# Side-chain substitutions in a minibinder against a bacterial putative restriction endonuclease domain-containing protein

The target is a putative restriction endonuclease domain-containing protein from bacteria.

Target sequence: MKSESTKKDKYTYKDYLSWTDDGRWQLIEGIAYDMSPSPSVQHQRVLRKLLVRFDLFLEGKQCEVFSAPFDVRLPEGDEKDEDVKTVVQPDILVVCDESKLDKRGCKGPPDLIVEIVSSSSASMDYIKKLNLYERHGVKEYWIVNPENKTAMIYRLNERKEYEAPEIHSDGDVIESKVLEGFFVNLREIFEE

Starting binder sequence: MEEEFERAIERAFEQIEELALFLYRNGQWDPESRKALKELRRFLLRLYREYFRAERRRERRRR

This is the structural model for those sequences.
Amino acid sequence: MKSESTKKDKYTYKDYLSWTDDGRWQLIEGIAYDMSPSPSVQHQRVLRKLLVRFDLFLEGKQCEVFSAPFDVRLPEGDEKDEDVKTVVQPDILVVCDESKLDKRGCKGPPDLIVEIVSSSSASMDYIKKLNLYERHGVKEYWIVNPENKTAMIYRLNERKEYEAPEIHSDGDVIESKVLEGFFVNLREIFEE
Amino acid sequence: MEEEFERAIERAFEQIEELALFLYRNGQWDPESRKALKELRRFLLRLYREYFRAERRRERRRR
Repeated sequence: MKSESTKKDKYTYKDYLSWTDDGRWQLIEGIAYDMSPSPSVQHQRVLRKLLVRFDLFLEGKQCEVFSAPFDVRLPEGDEKDEDVKTVVQPDILVVCDESKLDKRGCKGPPDLIVEIVSSSSASMDYIKKLNLYERHGVKEYWIVNPENKTAMIYRLNERKEYEAPEIHSDGDVIESKVLEGFFVNLREIFEE
Repeated sequence: MEEEFERAIERAFEQIEELALFLYRNGQWDPESRKALKELRRFLLRLYREYFRAERRRERRRR
């Protein structure tokens, strides 16, 4: 049965802004994705520990860190803001170009994104977000999985393509190339 | 049909990442493996993009 052929046309940021219910949504190329599953305690602990470490490192520097809820609009060209069809809410983002920040969030790719995955979001994060962030030029993309205590780090090369990921597990130290001198011990992130 | 193709591609991407993790845990995540899986990922991404491009053309003709 072709149920998707009966679906509505694609949504825009204008539509997104009009949604006033309690649901949390992302738009990817005009398609709405439900973010309703509440994050686990594990998710929140990892998010907090990473966010604090980013924030302390960035004190007094040009880059700034933010955490969800926070809209990142990713236009495909020169369309007006209200016509943008991609709006994501990364768990953590770092923006080094202040001109991308406005009263509504970030317009254009952050320099670094961290997504903290759960079983309910794994497929979406691996496929659609990898493609999306690579195409839009997110320089460094961290996929952190508290359930199996791993982190995969994708980095853009000079051809604006992601290389094979660095894979790290509990006990490893992650180094950011975007934030020179920033290190994170995964053991500290995944434990108390 | 279209959902079956998209799901097949999504499963293939998931398998690539699972294989990468398996090779890492077994000490076999070496440069040759990295290169091979990167090229496979690029191929699947190309198929994925071509599928969506074709879908957009069909939708425009129905208007």

All structures and binding outcomes described here are computational predictions, not experimental measurements.

## 1. R41K

The substitution R41K, in the binder's second helix, is predicted to impair binding relative to the starting design, which serves as the reference. Lysine keeps the positive charge but offers fewer hydrogen-bond donors than arginine. Neither design can be placed reliably on the target, so contacts cannot explain the difference, and R41 is retained.

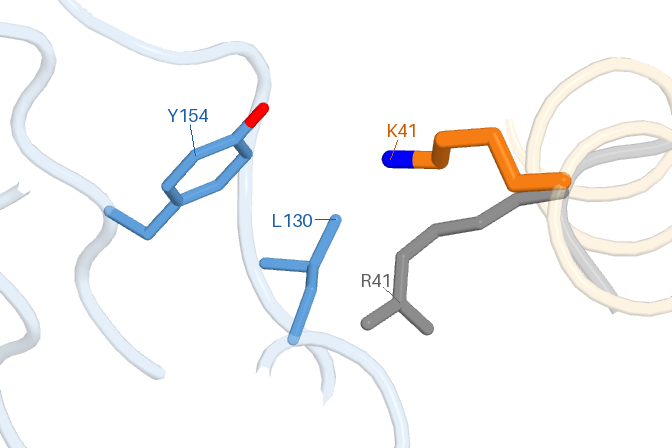
R41K with target L130 and Y154, showing the old side chain in gray, the new one in orange and the target's residues in blue. These views use one predicted model apiece and draw its polar contacts as dashes; the text counts only contacts that most of the models share.

## 2. E2D/R25H/R41L/Y48F

The predicted effect of E2D/R25H/R41L/Y48F is negative. This mutant shortens an acidic residue at the binder's N-terminal end, replaces an arginine in each helix and removes a hydroxyl from the second helix. Its binding mode is uncertain and no single substitution can be blamed. The reference stands.

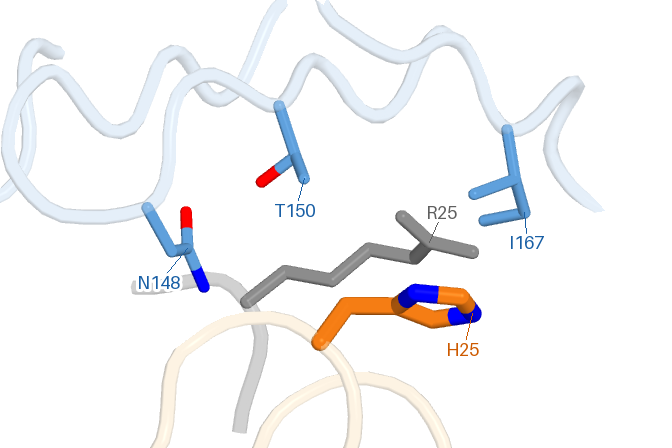
R25H with target N148, T150 and I167.

## 3. R49Q

Predicted affinity decreases with R49Q. Glutamine preserves some hydrogen-bonding capacity at this second-helix position, but is shorter than arginine and uncharged. Without a dependable model of either complex, the cause remains open, and the substitution is dropped.

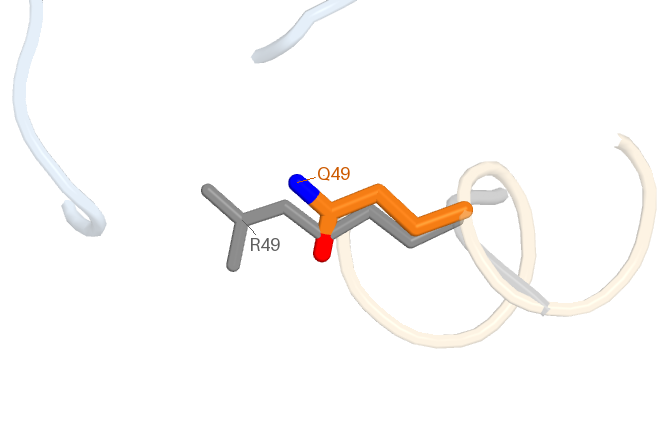
R49Q in the binder, with no target residue near enough to be drawn.

## 4. R41Y

R41Y is predicted to be tolerated, leaving binding about level with the reference. An aromatic ring replaces a flexible cation in the second helix, but the binder still finds no well-defined position on the target. The substitution is not carried forward.

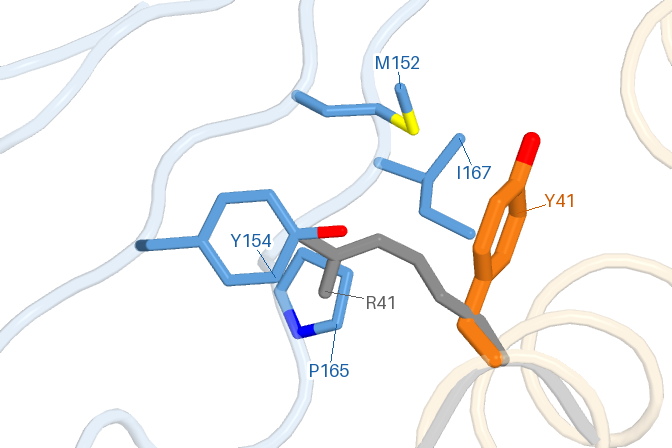
R41Y with target M152, Y154, P165 and I167.

## 5. Y48F

On its own, Y48F leaves predicted affinity essentially unchanged, and Y48 is kept. Losing this second-helix hydroxyl is therefore unlikely to account by itself for the decline in mutant 2. Because the binder's placement is still unresolved, the result says little about the hydroxyl's value in a formed interface.

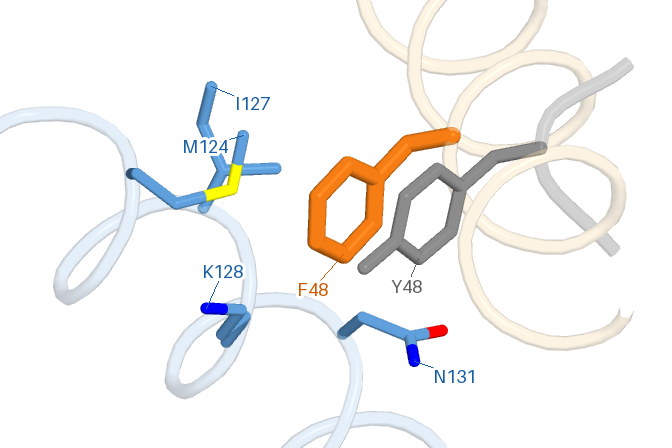
Y48F with target M124, I127, K128 and N131.

## 6. W29Y

With W29Y, in the loop between the binder's helices, the modelled interface improves greatly. The binder now adopts a well-defined position, in which its Y29 hydrogen-bonds to the backbone of target P165 and rests against target I167.

Tyrosine keeps an aromatic face for the isoleucine and carries a hydroxyl at its tip, well suited to reaching a backbone carbonyl. The bulkier tryptophan holds its donor at a different angle and may be unable to do both, although its own contacts are unknown. This mutant becomes the reference.

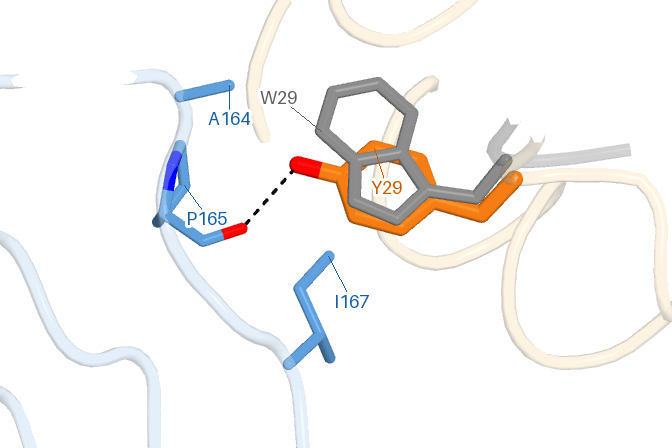
W29Y with target A164, P165 and I167.

## 7. R25F

R25F, in the first helix, is predicted to be advantageous. The arginine's hydrogen bond to the backbone of target N148 gives way to phenylalanine packing against target T150 and S169. Binder L21 also gains contact with target M152.

These small threonine and serine side chains lie on strands and plausibly offer a shallow surface for a flat ring. Covering it appears to be worth more than a hydrogen bond from a long, mobile side chain. R25F joins W29Y in the reference.

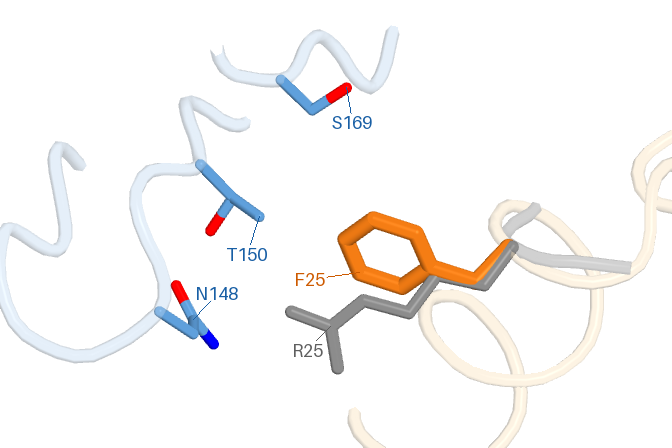
R25F with target N148, T150 and S169.

## 8. R49I

R49I is predicted to be severely damaging. In the reference, binder R49 reaches from the second helix to form a hydrogen bond with target N131 and a salt bridge with target E134. Isoleucine can make neither, and the mutant no longer docks in a reliable orientation.

The arginine therefore seems to anchor the binder to this target helix. The decline with R49Q, though seen in a poorly defined complex, is also consistent with a need for length and positive charge. R49 stays.

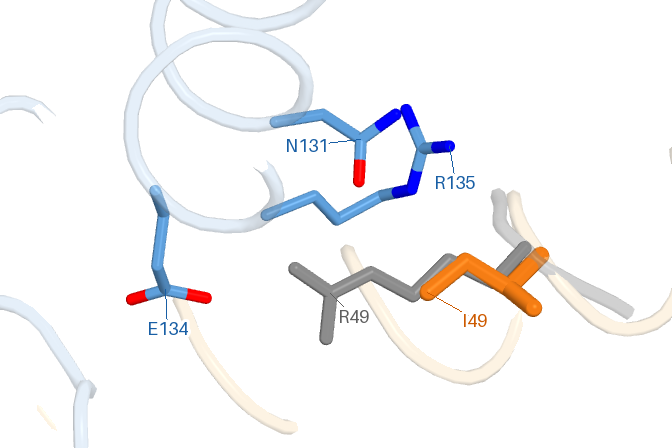
R49I with target N131, E134 and R135.

## 9. E17L/K38Y/R41Q/F52L

Predicted affinity increases with E17L/K38Y/R41Q/F52L. In the first helix, E17L gives up a hydrogen bond to target Y154, keeps contact with target Y126 and adds target M152, placing a hydrophobic side chain between largely nonpolar neighbours. In the second helix, R41Q loses packing against target L130 but stays against target Y154 and now hydrogen-bonds to it.

K38Y trades a salt bridge with target E163 for a hydrogen bond to target E161, while its ring lies along Y162 and E163 of the same loop. F52L turns a marginal contact with target E29 into closer packing. Elsewhere, binder L37 gains contact with target A164, and binder L45 with target L130.

The changes appear complementary, since binder Q41 takes over the hydrogen-bond partner of E17, and L45 covers the leucine that R41 leaves. No substitution is tested alone, however, so the gain belongs to the set. All four enter the reference.

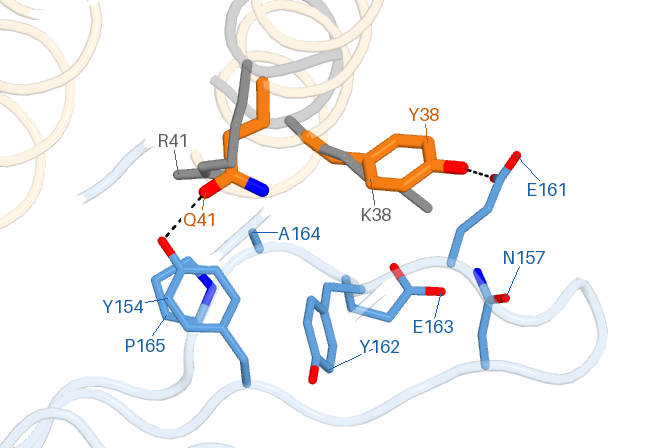
K38Y and R41Q with target residues including Y154, E161, Y162 and E163.

## 10. R34K

The predicted effect of R34K is neutral. Arginine at this second-helix position only grazes target A164, whereas lysine packs against it with the charge unchanged. An alanine offers little surface to bury, which may be why the closer contact brings no clear benefit. The reference keeps R34.

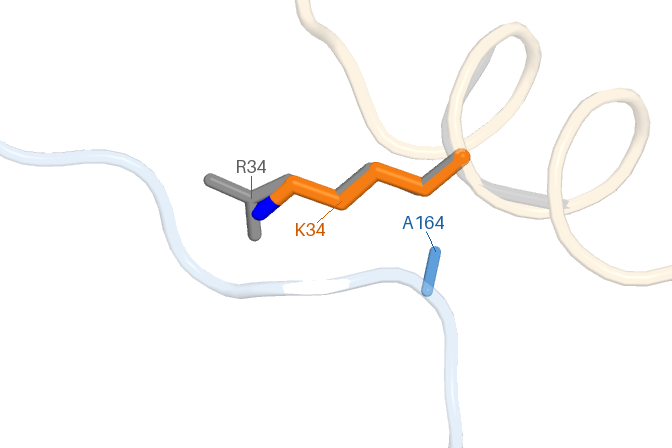
R34K with target A164.

## 11. A20S/L37E/Y38F/R49E

The modelled interface deteriorates sharply with A20S/L37E/Y38F/R49E, and the binder's placement becomes uncertain. In the reference, first-helix A20 lies just within reach of target I167, while second-helix L37 sits against target A164 and P165. The mutant makes both positions polar, bringing a charge to the nonpolar alanine–proline patch.

Y38F removes the hydroxyl that presumably bonds to target E161, and R49E replaces the salt-bridge partner of target E134 with a like charge. Given the result for R49I, this reversal is a likely contributor, but the four effects cannot be separated. None of the substitutions is kept.

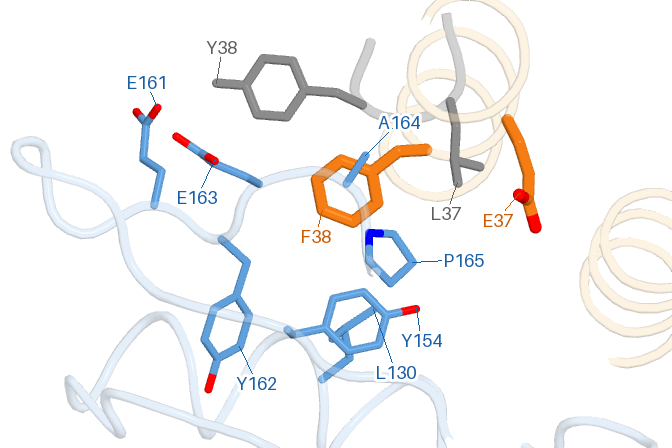
Y38F and L37E with target residues including E161, Y162, E163, A164 and P165.

## 12. L21Y

L21Y, in the first helix, is predicted to impair binding. Like leucine, the tyrosine contacts target T150 and M152, and it also reaches target I167. Other contacts shift, however. Binder F25 moves from target S169 to N148, and binder L37 leaves target A164. Binder Y38 exchanges its hydrogen bond to target E161 for one to the backbone of target Y162, while binder R34 gains one to the backbone of target P165.

One reading is that the larger ring nudges the binder out of its best fit against the target's strands, at a cost the new contacts do not repay. L21 is retained.

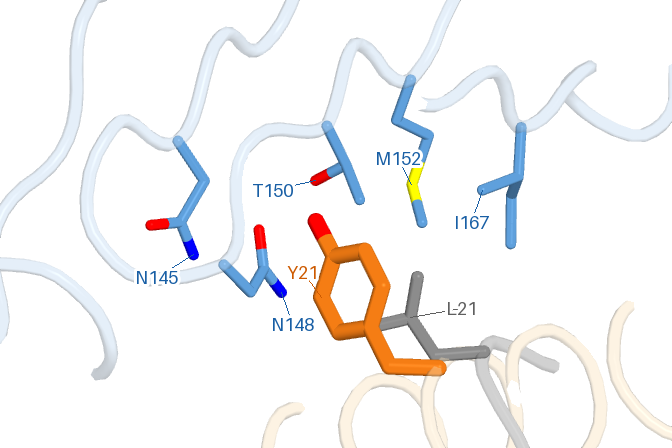
L21Y with target residues including N148, T150, M152 and I167.

## 13. E10V

E10V is predicted to be tolerated, with no clear gain or loss. In the first helix, binder E10 lies against target I127 and forms a salt bridge with target K128, whereas valine merely brushes target S123 and I127. The salt bridge thus appears dispensable, perhaps because binder E6 also pairs with that lysine in the reference. The substitution is not adopted.

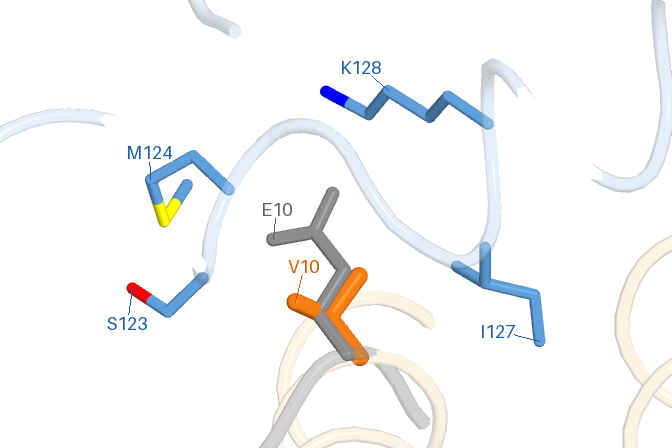
E10V with target S123, M124, I127 and K128.

## 14. Y24F/L37D/Y38F/L44I

For Y24F/L37D/Y38F/L44I, the predicted effect is strongly negative, and no dependable binding mode remains. In the reference, first-helix Y24 lies along target I167, H168 and S169, hydrogen-bonding to the backbone and side chain of that serine and to target D172. Phenylalanine keeps the ring but cannot support this network.

In the second helix, Y38F again removes a hydroxyl near target E161, and L37D puts a short, charged residue of low helix propensity opposite target A164 and P165. L44I alters a side chain that only skims target I127. This mutant shares Y38F and an acidic residue 37 with mutant 11, which casts suspicion on both without isolating either. The reference is unchanged.

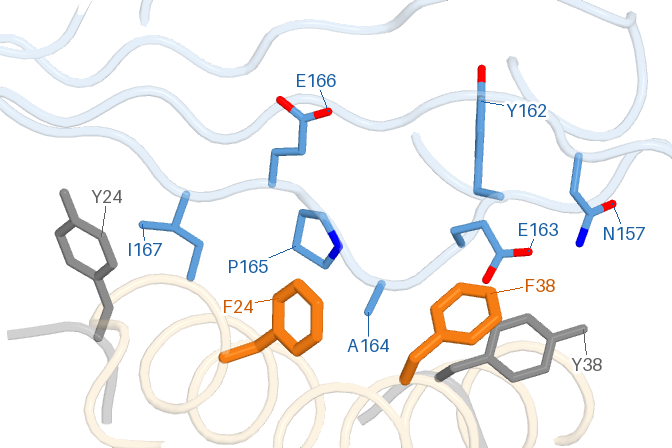
Y38F and Y24F with target residues including Y162, E163, P165 and I167.

## 15. A20R

Predicted affinity decreases with A20R, in the first helix. Alanine makes only glancing contact with target I167, while arginine packs against both I167 and P165. These are the target residues used by binder Y29, which loses its hydrogen bond to the proline's backbone. Binder L37 also loses target A164, and binder Y38 shifts from target E161 toward A164 and the backbone of Y162.

The long side chain probably crowds the site where W29Y brings its large predicted gain. As with L21Y, extra contact at one position comes with disruption at others, and A20 stays.

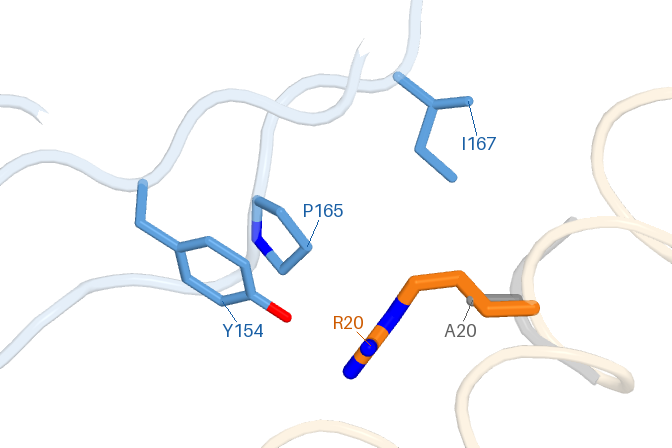
A20R with target Y154, P165 and I167.

## 16. Y51T

Y51T makes no appreciable difference to predicted binding. Neither side chain at this second-helix position contacts the target consistently, which probably explains why so large a change in shape is tolerated. A salt bridge appears between binder E55 and target K10 without evident benefit, and the reference keeps Y51.

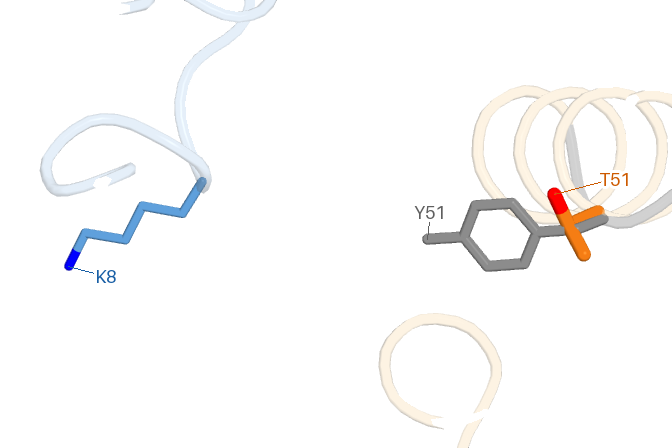
Y51T with target K8.

## The final design and the target's preferences

The best design is mutant 9, which carries E17L/R25F/W29Y/K38Y/R41Q/F52L relative to the start. It is predicted to bind far better than the starting design, through a confidently modelled interface.

Final binder sequence: MEEEFERAIERAFEQILELALFLYFNGQYDPESRKALYELQRFLLRLYREYLRAERRRERRRR

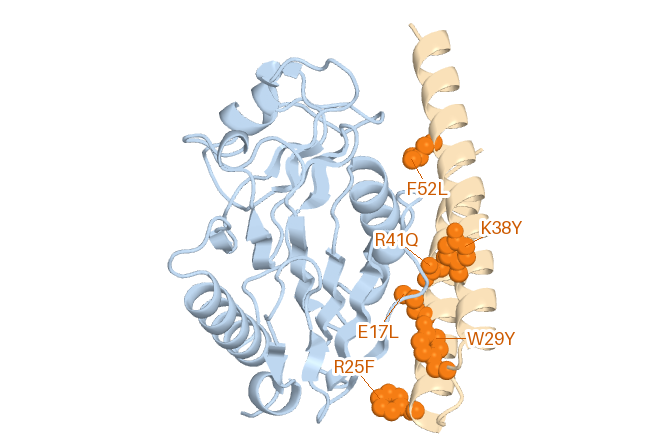
The final complex, with the target in pale blue, the binder in pale orange and the side chains that differ from the start as orange spheres.

The predictions favor aromatic side chains around the end of the binder's first helix. The clearest case is tyrosine at loop position 29, which combines packing on target I167 with a hydrogen bond to the backbone of target P165. Phenylalanine at 25, over target T150 and S169, is also supported by a single substitution. Tyrosine at 24 appears to suit target S169 and D172, although its role is not isolated.

Across the middle of the interface, the models favor nonpolar binder residues: F13, L17, L21 and L45 against the surface formed by target Y126, I127, L130 and M152, and L37 against target A164 and P165. Binder Y38 and Q41 add hydrogen bonds to target E161 and Y154, with a predicted benefit shown only together with L17 and L52. Binder position 49 is best kept as arginine, facing target N131 and E134. By contrast, binder positions 10, 34 and 51 tolerate the substitutions tried.

The predictions disfavor removing the positive charge at binder position 49, placing bulky side chains at 20 or 21, and combinations that make 37 acidic while stripping hydroxyls from interface tyrosines. They favor side chains that fit the available space and leave the neighbouring hydrogen bonds intact.